# A minibinder against a Brevibacterium PaaI family thioesterase

A phenylalanine juts from the end of a helix in this PaaI family thioesterase from Brevibacterium, offering its ring to a binder. That helix and the strand beside it form the site for a 93-residue minibinder.

Target sequence: MIRKYRPVHGGAHVVIAESLASLHSYFISGRPVVGVDLNATHVRAAKDGHVHATATLNHHGRTMINHEVRMTDDEGRLLSIVRITNMVLGAKR

Starting binder: SLAANAEAYPVEASLQPADPAKKPKGKPLPREGLKAVVRVELPDGEVDFSDLRRTIFYKMGKPLKKYLKETGESKELEKNLDKDLEEMLRLMQ

The predicted pose of the binder on its target:
């Protein structure tokens, strides 16, 4: 069977995960952040429906913040796992 | 225009606490994580990832701004959010 179309693919998952982790990092640090490391594993392609992305905080230091983002479909099946490190810009001394 | 780029890819996004059972008392946002429910439809062919990233980032940023406004959790973050999101997005490019 040939799969001709995927509305959401691995690149979109990375963008979603990076955005979510960066927004959470921004919120908990109170400062803008930049991504300095990202690792993604894509285990299942999604076709339709919503992607449920959950960013869980692994580390919140003065300068570095690390998240794991688990991405599931509407049935709870794992699609992707992304680990992201942000750096806090202009951290106060 | 920014609005035109935000409409080039159909994106729906909402934000929730990562664990709704773990509500912090008072106003602080849960520090353990953040969940997004996102739908993205990509056309056949080439995807402009700069436009996709901008679209997704703003679609997630709007619910965050609404959350800050409704809770009053941080007037400083609410005040700076638009400027700070633009800075983070520019650095991602």
């Amino acid at each position: 069977m040939i799969r001709k179309y995927r509305p959401v693919h691995g690149g979109a998952h990375v963008v979603i995960a990076e955005s979510l982790a960066s927004l959470h990092s921004y919120f908990i640090s109170g400062r803008p952040v930049v991504g300095v490391d990202l690792n993604a594993t894509h285990v299942r392609a999604a076709k339709d429906g919503h992607v449920h992305a959950t960013a869980t905080l692994n580390h919140h230091g003065r300068t570095m913040i690390n998240h794991e983002v688990r991405m599931t479909d509407d049935e709870g099946r794992l699609l992707s796992i992304v680990r992201i490190t942000n750096m806090v810009l202009g951290a106060k001394r | 225009s920014l609005a035109a780029n935000a409409e080039a890819y159909p994106v729906e996004a909402s934000l929730q606490p990562a664990d709704p059972a773990k509500k912090p008392k008072g106003k602080p946002l849960p520090r353990e994580g953040l969940k997004a429910v996102v739908r993205v439809e990509l056309p056949d062919g080439e995807v402009d990832f700069s436009d996709l990233r901008r679209t997704i980032f703003y679609k997630m940023g709007k619910p965050l701004k609404k959350y800050l406004k409704e809770t009053g959790e941080s007037k400083e973050l609410e005040k700076n959010l638009d400027k700070d999101l633009e800075e983070m997005l520019r650095l991602m490019q």

All structures and binding outcomes here come from computation, and none has been measured.

At the start, the binder's second strand pairs with the backbone of target Val51, Ala53 and Ala55. Its first helix lies along target Val15, Ile16, Leu23 and Phe27, and its second helix covers target Tyr26 and Pro32. Each trial mutates the running best, initially the starting design. Residues belong to the binder unless marked as the target's.

## The strand pairing and its surroundings

Trial 1 makes L29F/L77F, and the modelled interaction stays about the same. Loop residue 29 rests on target Phe27 as either leucine or phenylalanine. In the second helix, Phe77 keeps target Tyr26 and Gly30 and also reaches Phe27, but binder Tyr67 leaves that ring. The added bulk may simply redistribute the packing.

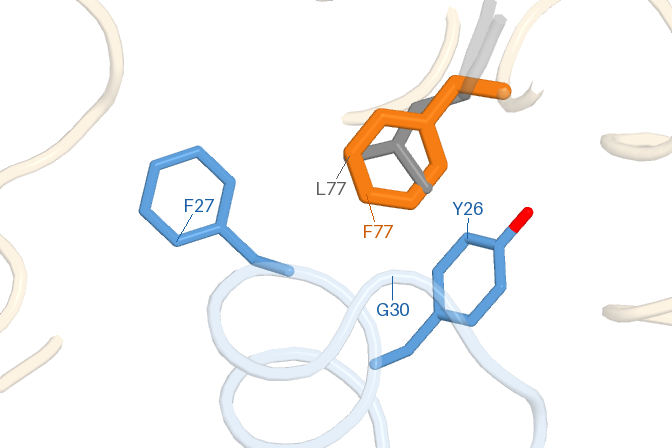
L77F beside target Tyr26, Phe27 and Gly30, with the old side chain gray, the new one orange and target residues blue. The close-ups each come from a single predicted structure, whose polar contacts are dashed; some don't hold up in repeat predictions, and the text doesn't count them.

With L29F/V37Q, trial 2 is predicted to bind about as tightly as the running best. Phe29 again meets target Phe27. On the second strand, Gln37 keeps target His52 but gives up target His50, which forms a hydrogen bond with binder Arg39. This position seems to tolerate a polar side chain.

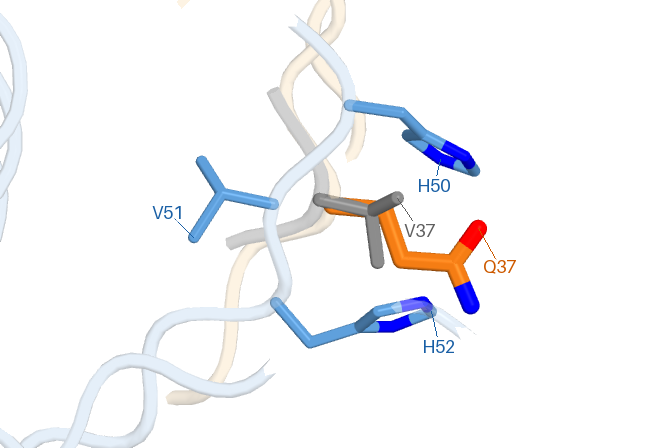
V37Q beside target His50, Val51 and His52.

Trial 3, R39Q/F49Q, leaves predicted binding essentially unchanged. On the strand, Gln39 lies against target His50 as arginine did and adds a hydrogen bond. In the first helix, Gln49 loses the ring's contact with target Gly11 and only grazes target Val15. A gain and a loss may be cancelling.

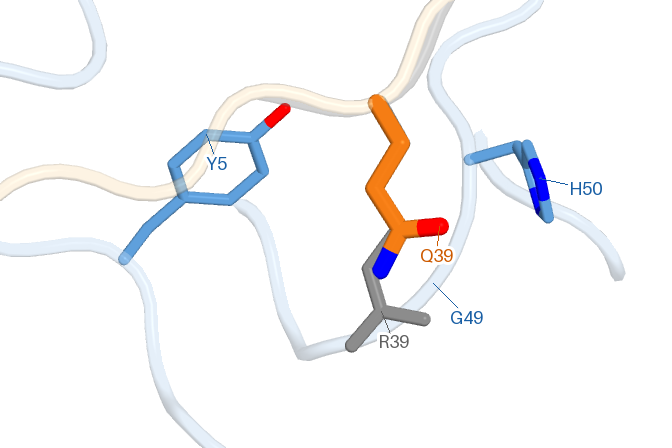
R39Q with target Tyr5, Gly49 and His50.

R39H/R53I, in trial 4, makes little difference to the modelled interaction. His39 touches target Gly49 as well as His50. Ile53, in the first helix, stays on target Val15 but cannot replace arginine's salt bridge to target Glu18. That charge pair is perhaps dispensable, or offset by new packing elsewhere.

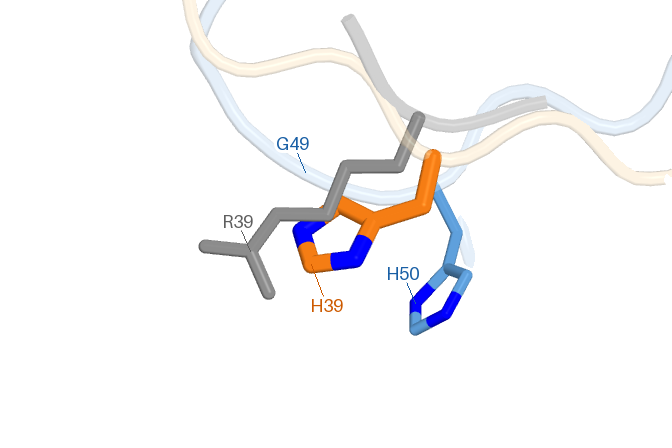
R39H next to target Gly49 and His50.

Trial 5 introduces L29V/I56Y, and predicted binding holds level. The smaller Val29 still reaches target Phe27, while Tyr56 in the first helix covers target Val15 and Ile16 just as isoleucine did. New backbone hydrogen bonds, including one from Val40 to target Gly49, bring no evident advantage.

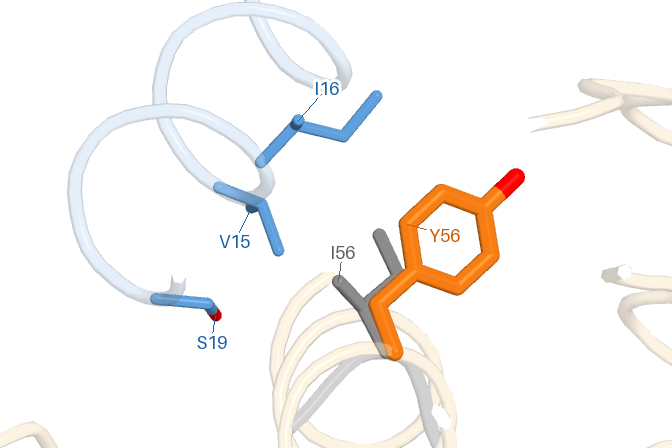
I56Y against target Val15, Ile16 and Ser19.

In trial 6, F49W/E87K is predicted to bind much as before. The broader Trp49 extends from target Gly11 onto Ala12. Residue 87, in the second helix, only brushes target Pro32 and Leu89 with either charge, which may be why the reversal is tolerated.

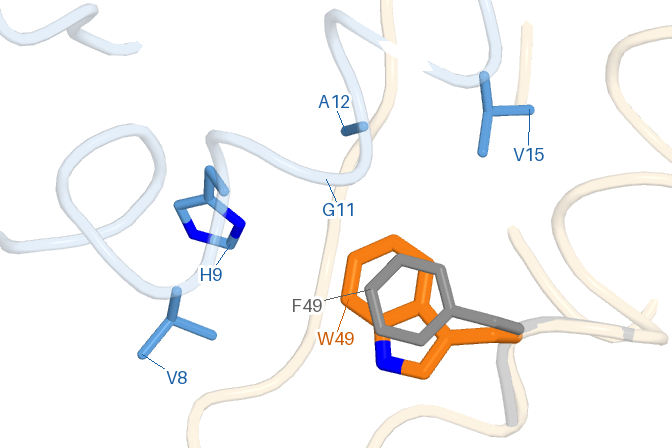
F49W among target Val8, His9, Gly11, Ala12 and Val15.

Trial 7 brings V40I/E87M, with no appreciable change in the modelled interaction. On the strand, Ile40 firms up valine's glancing contact with target Ile16 and pairs with the backbone of target Gly49. Met87 settles onto target Pro32, which glutamate hardly reached. The contacts do not explain why this closer fit earns nothing.

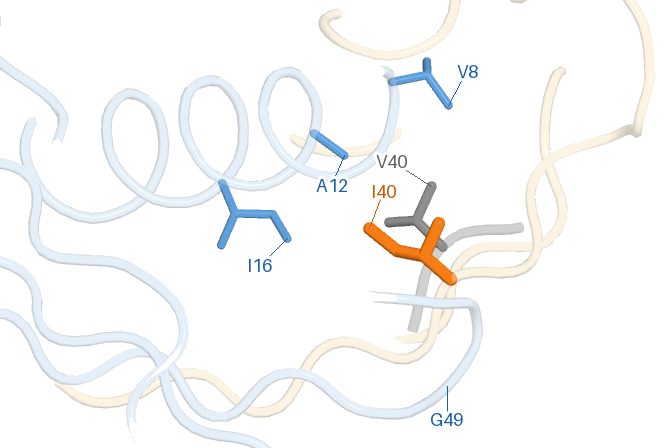
V40I with target Val8, Ala12, Ile16 and Gly49.

Trial 8, V37F/V40W, is predicted to bind more weakly. Phe37 keeps target His52 but loses His50, and binder Lys35 leaves target His52. Trp40 lies on target Ala12 and Gly49 instead of skimming Ile16. Two large rings may suit this strand less well than valines, whose branched side chains favor an extended backbone. The starting design remains the running best.

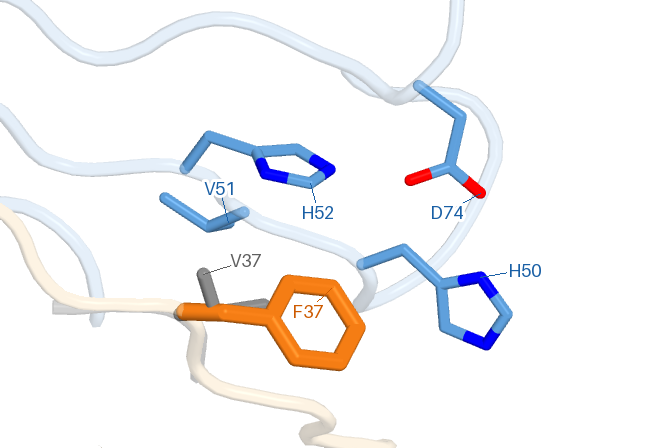
V37F beside target His50, Val51, His52 and Asp74.

## The two ends of the target helix

Trial 9 makes E7D/L15F, and the modelled interaction gets stronger. Loop residue 7 has no lasting target contact in either form. On the first strand, Leu15 hardly reached target Leu20, whereas Phe15 lies against target His24 and Phe27. Elsewhere, Glu46 gains a salt bridge to target Lys4. Packing between rings is a plausible cause, though the mutations are not tested separately. Both enter the running best.

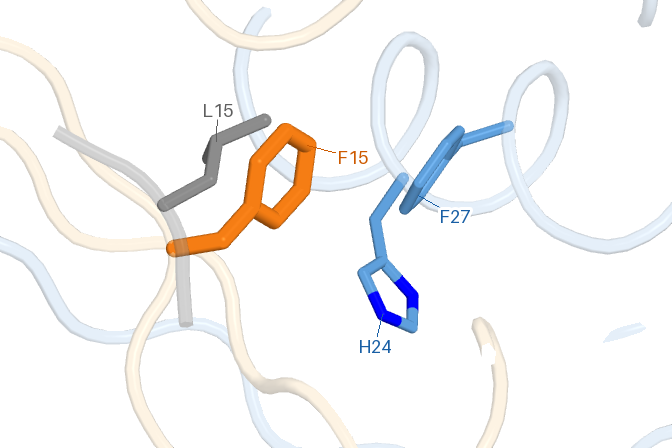
L15F with target His24 and Phe27, the old binder laid onto the new pose.

E32Y/L64F, in trial 10, leaves predicted binding about where it was, and neither mutation is kept. Loop residue Glu32 touched target Ile28 and hydrogen-bonded to target His60; Tyr32 instead pairs with the backbone of target Leu57. In the first helix, residue 64 moves from target Phe27 to Leu23. These exchanges appear to balance.

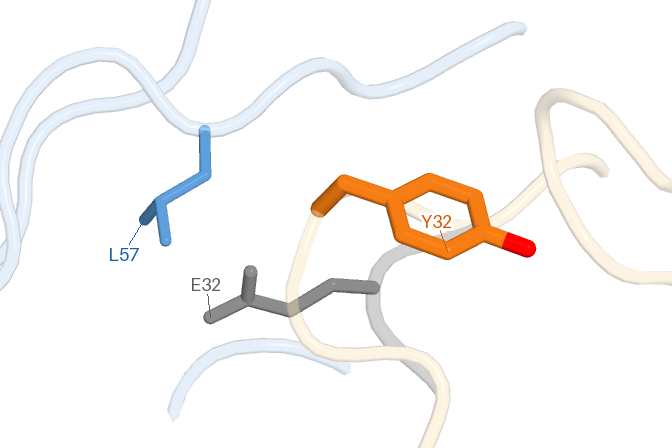
E32Y near target Leu57, with the old binder overlaid on the new pose.

With F15R/F49L, trial 11 is predicted to bind far more weakly. Arg15 loses the ring's hold on target His24 and Phe27 and finds no stable replacement. Leu49 retains target Gly11 but drops Ala12 and Val15. Packing thins at both ends of the target helix at once, which may account for the size of the loss.

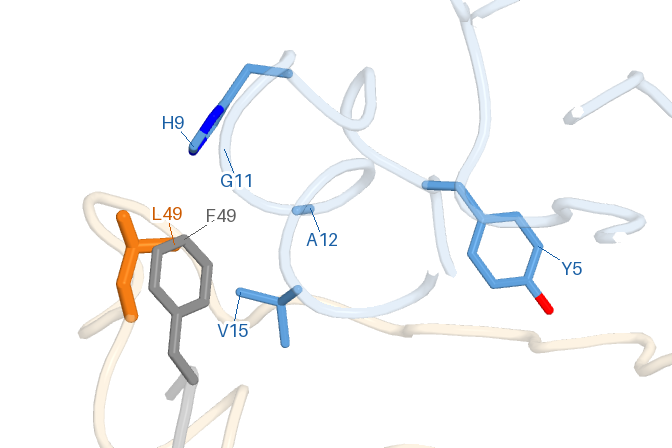
F49L among target Tyr5, His9, Gly11, Ala12 and Val15.

Trial 12 introduces E32Q/L34E, and the modelled interaction gets weaker. Gln32 lets go of target Ile28 and His60. On the second strand, Leu34 touched target Phe27 and made a backbone hydrogen bond with target His24; Glu34 pairs with target Leu57 instead. A carboxylate is probably a poor substitute for leucine beside an aromatic patch.

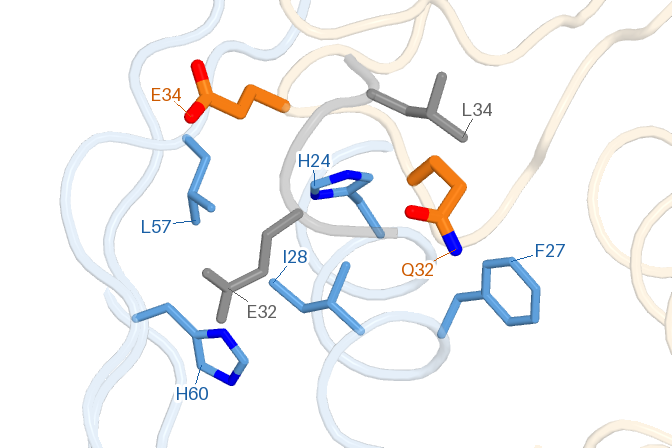
L34E and E32Q with target His24, Phe27, Ile28, Leu57 and His60.

In trial 13, F15E/E46Q weakens the modelled interaction. Glu15 comes away from target His24 and Phe27, and the neutral Gln46 loses its loop's salt bridge to target Lys4. Neither charge at position 15 holds a target contact, suggesting that this spot prefers a nonpolar surface.

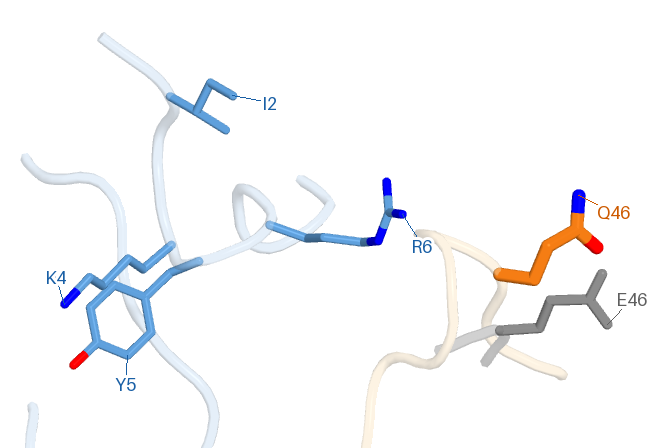
E46Q near target Ile2, Lys4, Tyr5 and Arg6.

Trial 14, E32D/M92F, is predicted to bind more weakly. Asp32 keeps the charge but is one carbon shorter, and the contacts with target Ile28 and His60 disappear. At the tip of the second helix, Met92 lay along target Glu18, while the stiffer Phe92 merely grazes target Ser22. Either loss could be responsible.

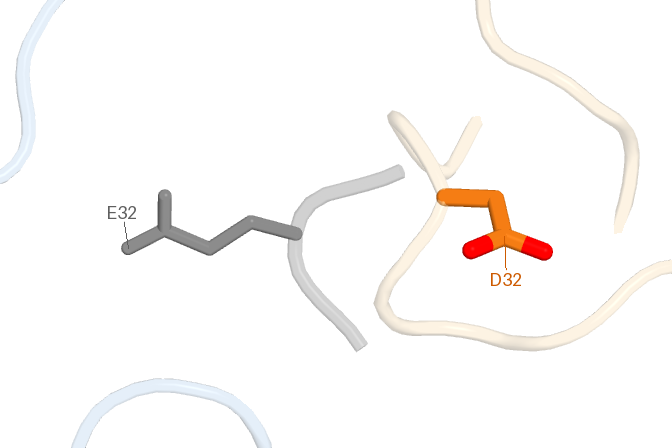
E32D with the old binder laid onto the new pose and no target residue near enough to draw.

For V47S/F49L, in trial 15, the modelled interaction gets weaker. The small, polar Ser47 loses valine's loop contact with target Pro7, and neighboring Glu46 parts from target Lys4. Leu49 this time keeps the ring's partners, target Gly11, Ala12 and Val15. A loosened loop may be the cause, although leucine could also cover that patch less fully.

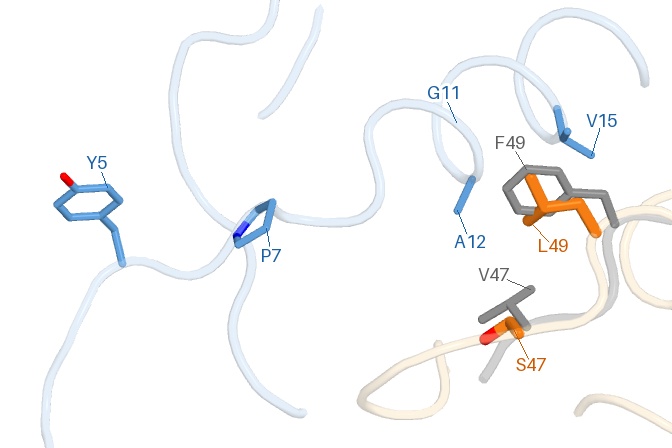
F49L and V47S with target Tyr5, Pro7, Gly11, Ala12 and Val15.

## The helices over target Leu23 and Tyr26

Trial 16, K35M/L64M, is predicted to bind more tightly. On the strand, Met35 rests on target Thr54 as lysine did. Leu64 reached only target Phe27, but Met64 spans target Leu23, Tyr26 and Phe27. Its flexible, unbranched chain plausibly fits between them, though Met35 may contribute too. The gain comes despite losing the bridge from Glu46 to target Lys4. Both mutations join the running best.

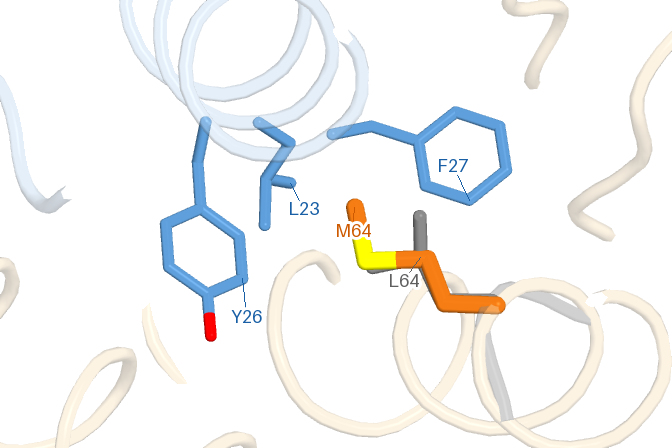
L64M against target Leu23, Tyr26 and Phe27.

Trial 17 makes E46D/M60R, and the modelled interaction gets weaker. Residue 46 has no stable target contact before or after. Arg60, in the first helix, still touches target Leu23 but brings a charge to a nonpolar surface, a likely cost. Farther off, Arg39 loses a salt bridge to target Asp74, and Leu42 unpairs from target Gly49.

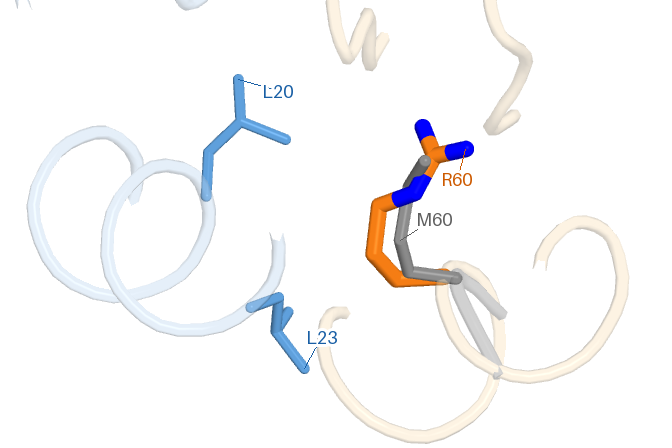
M60R beside target Leu20 and Leu23.

With M64F/D84N, trial 18 is predicted to bind more weakly. Phe64 keeps only target Leu23, giving up Tyr26 and Phe27. In the second helix, Asn84 stays against target Tyr26 and Pro32 but lacks aspartate's hydrogen bond to the tyrosine. The binder shifts, and Phe15 and Arg31 leave target Phe27. A looser grip on both target rings probably underlies the result.

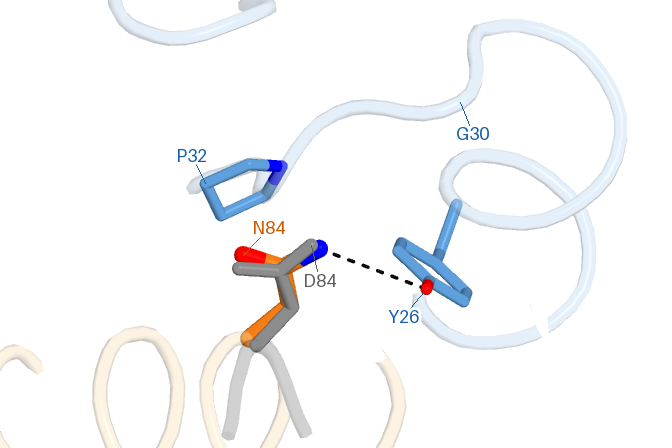
D84N with target Tyr26, Gly30 and Pro32.

Y67F/L77M, in trial 19, weakens the modelled interaction. Without its hydroxyl, residue 67 in the first helix only skims target Phe27. Met77 adds that ring to its contacts with target Tyr26 and Gly30, but the binder moves, again drawing Phe15 and Arg31 off it. The new packing apparently fails to make up for what is displaced.

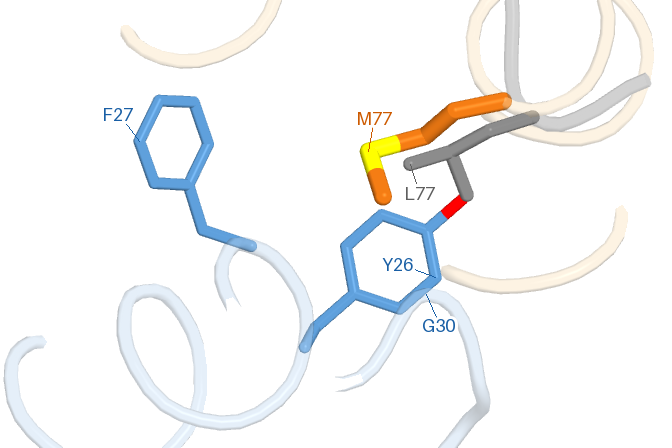
L77M beside target Tyr26, Phe27 and Gly30.

## The whole interface

The best design overall comes from trial 16 and carries E7D/L15F/K35M/L64M. It is predicted to bind more tightly than the start, with a confidently modelled interface.

Final binder: SLAANADAYPVEASFQPADPAKKPKGKPLPREGLMAVVRVELPDGEVDFSDLRRTIFYKMGKPMKKYLKETGESKELEKNLDKDLEEMLRLMQ

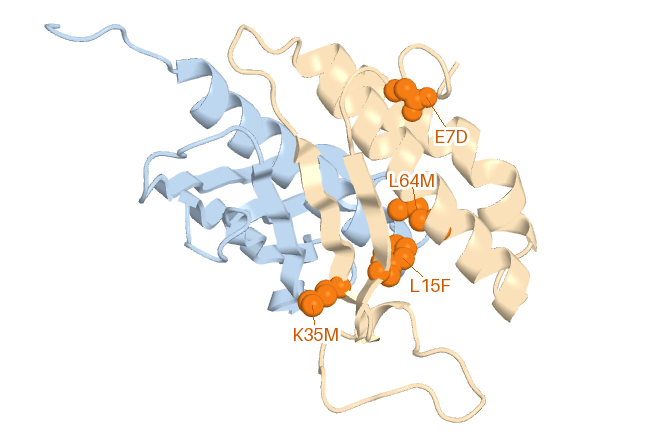
The final complex, with the target pale blue, the binder pale orange and side chains that differ from the start as orange spheres.

The predictions favor a binder that pairs with the target's strand and covers the adjacent helix. In the best design, the pairing sits two residues along from where it began, joining Ala36, Val38 and Val40 to target Ala55, Ala53 and Val51. Nonpolar Phe49, Leu52, Ile56, Phe57 and Met60 line the target helix from Gly11 to Leu23.

Around target Tyr26 and Phe27, the favored arrangement has an aromatic ring at binder position 15, a flexible methionine at 64, tyrosine at 67 and a hydrogen-bonding aspartate at 84. Because mutations come in pairs, each preference is an inference. The predictions argue against charges at binder positions 15, 34 and 60, large rings at 37 and 40 together, and changes that pull Phe15 and Arg31 away from target Phe27.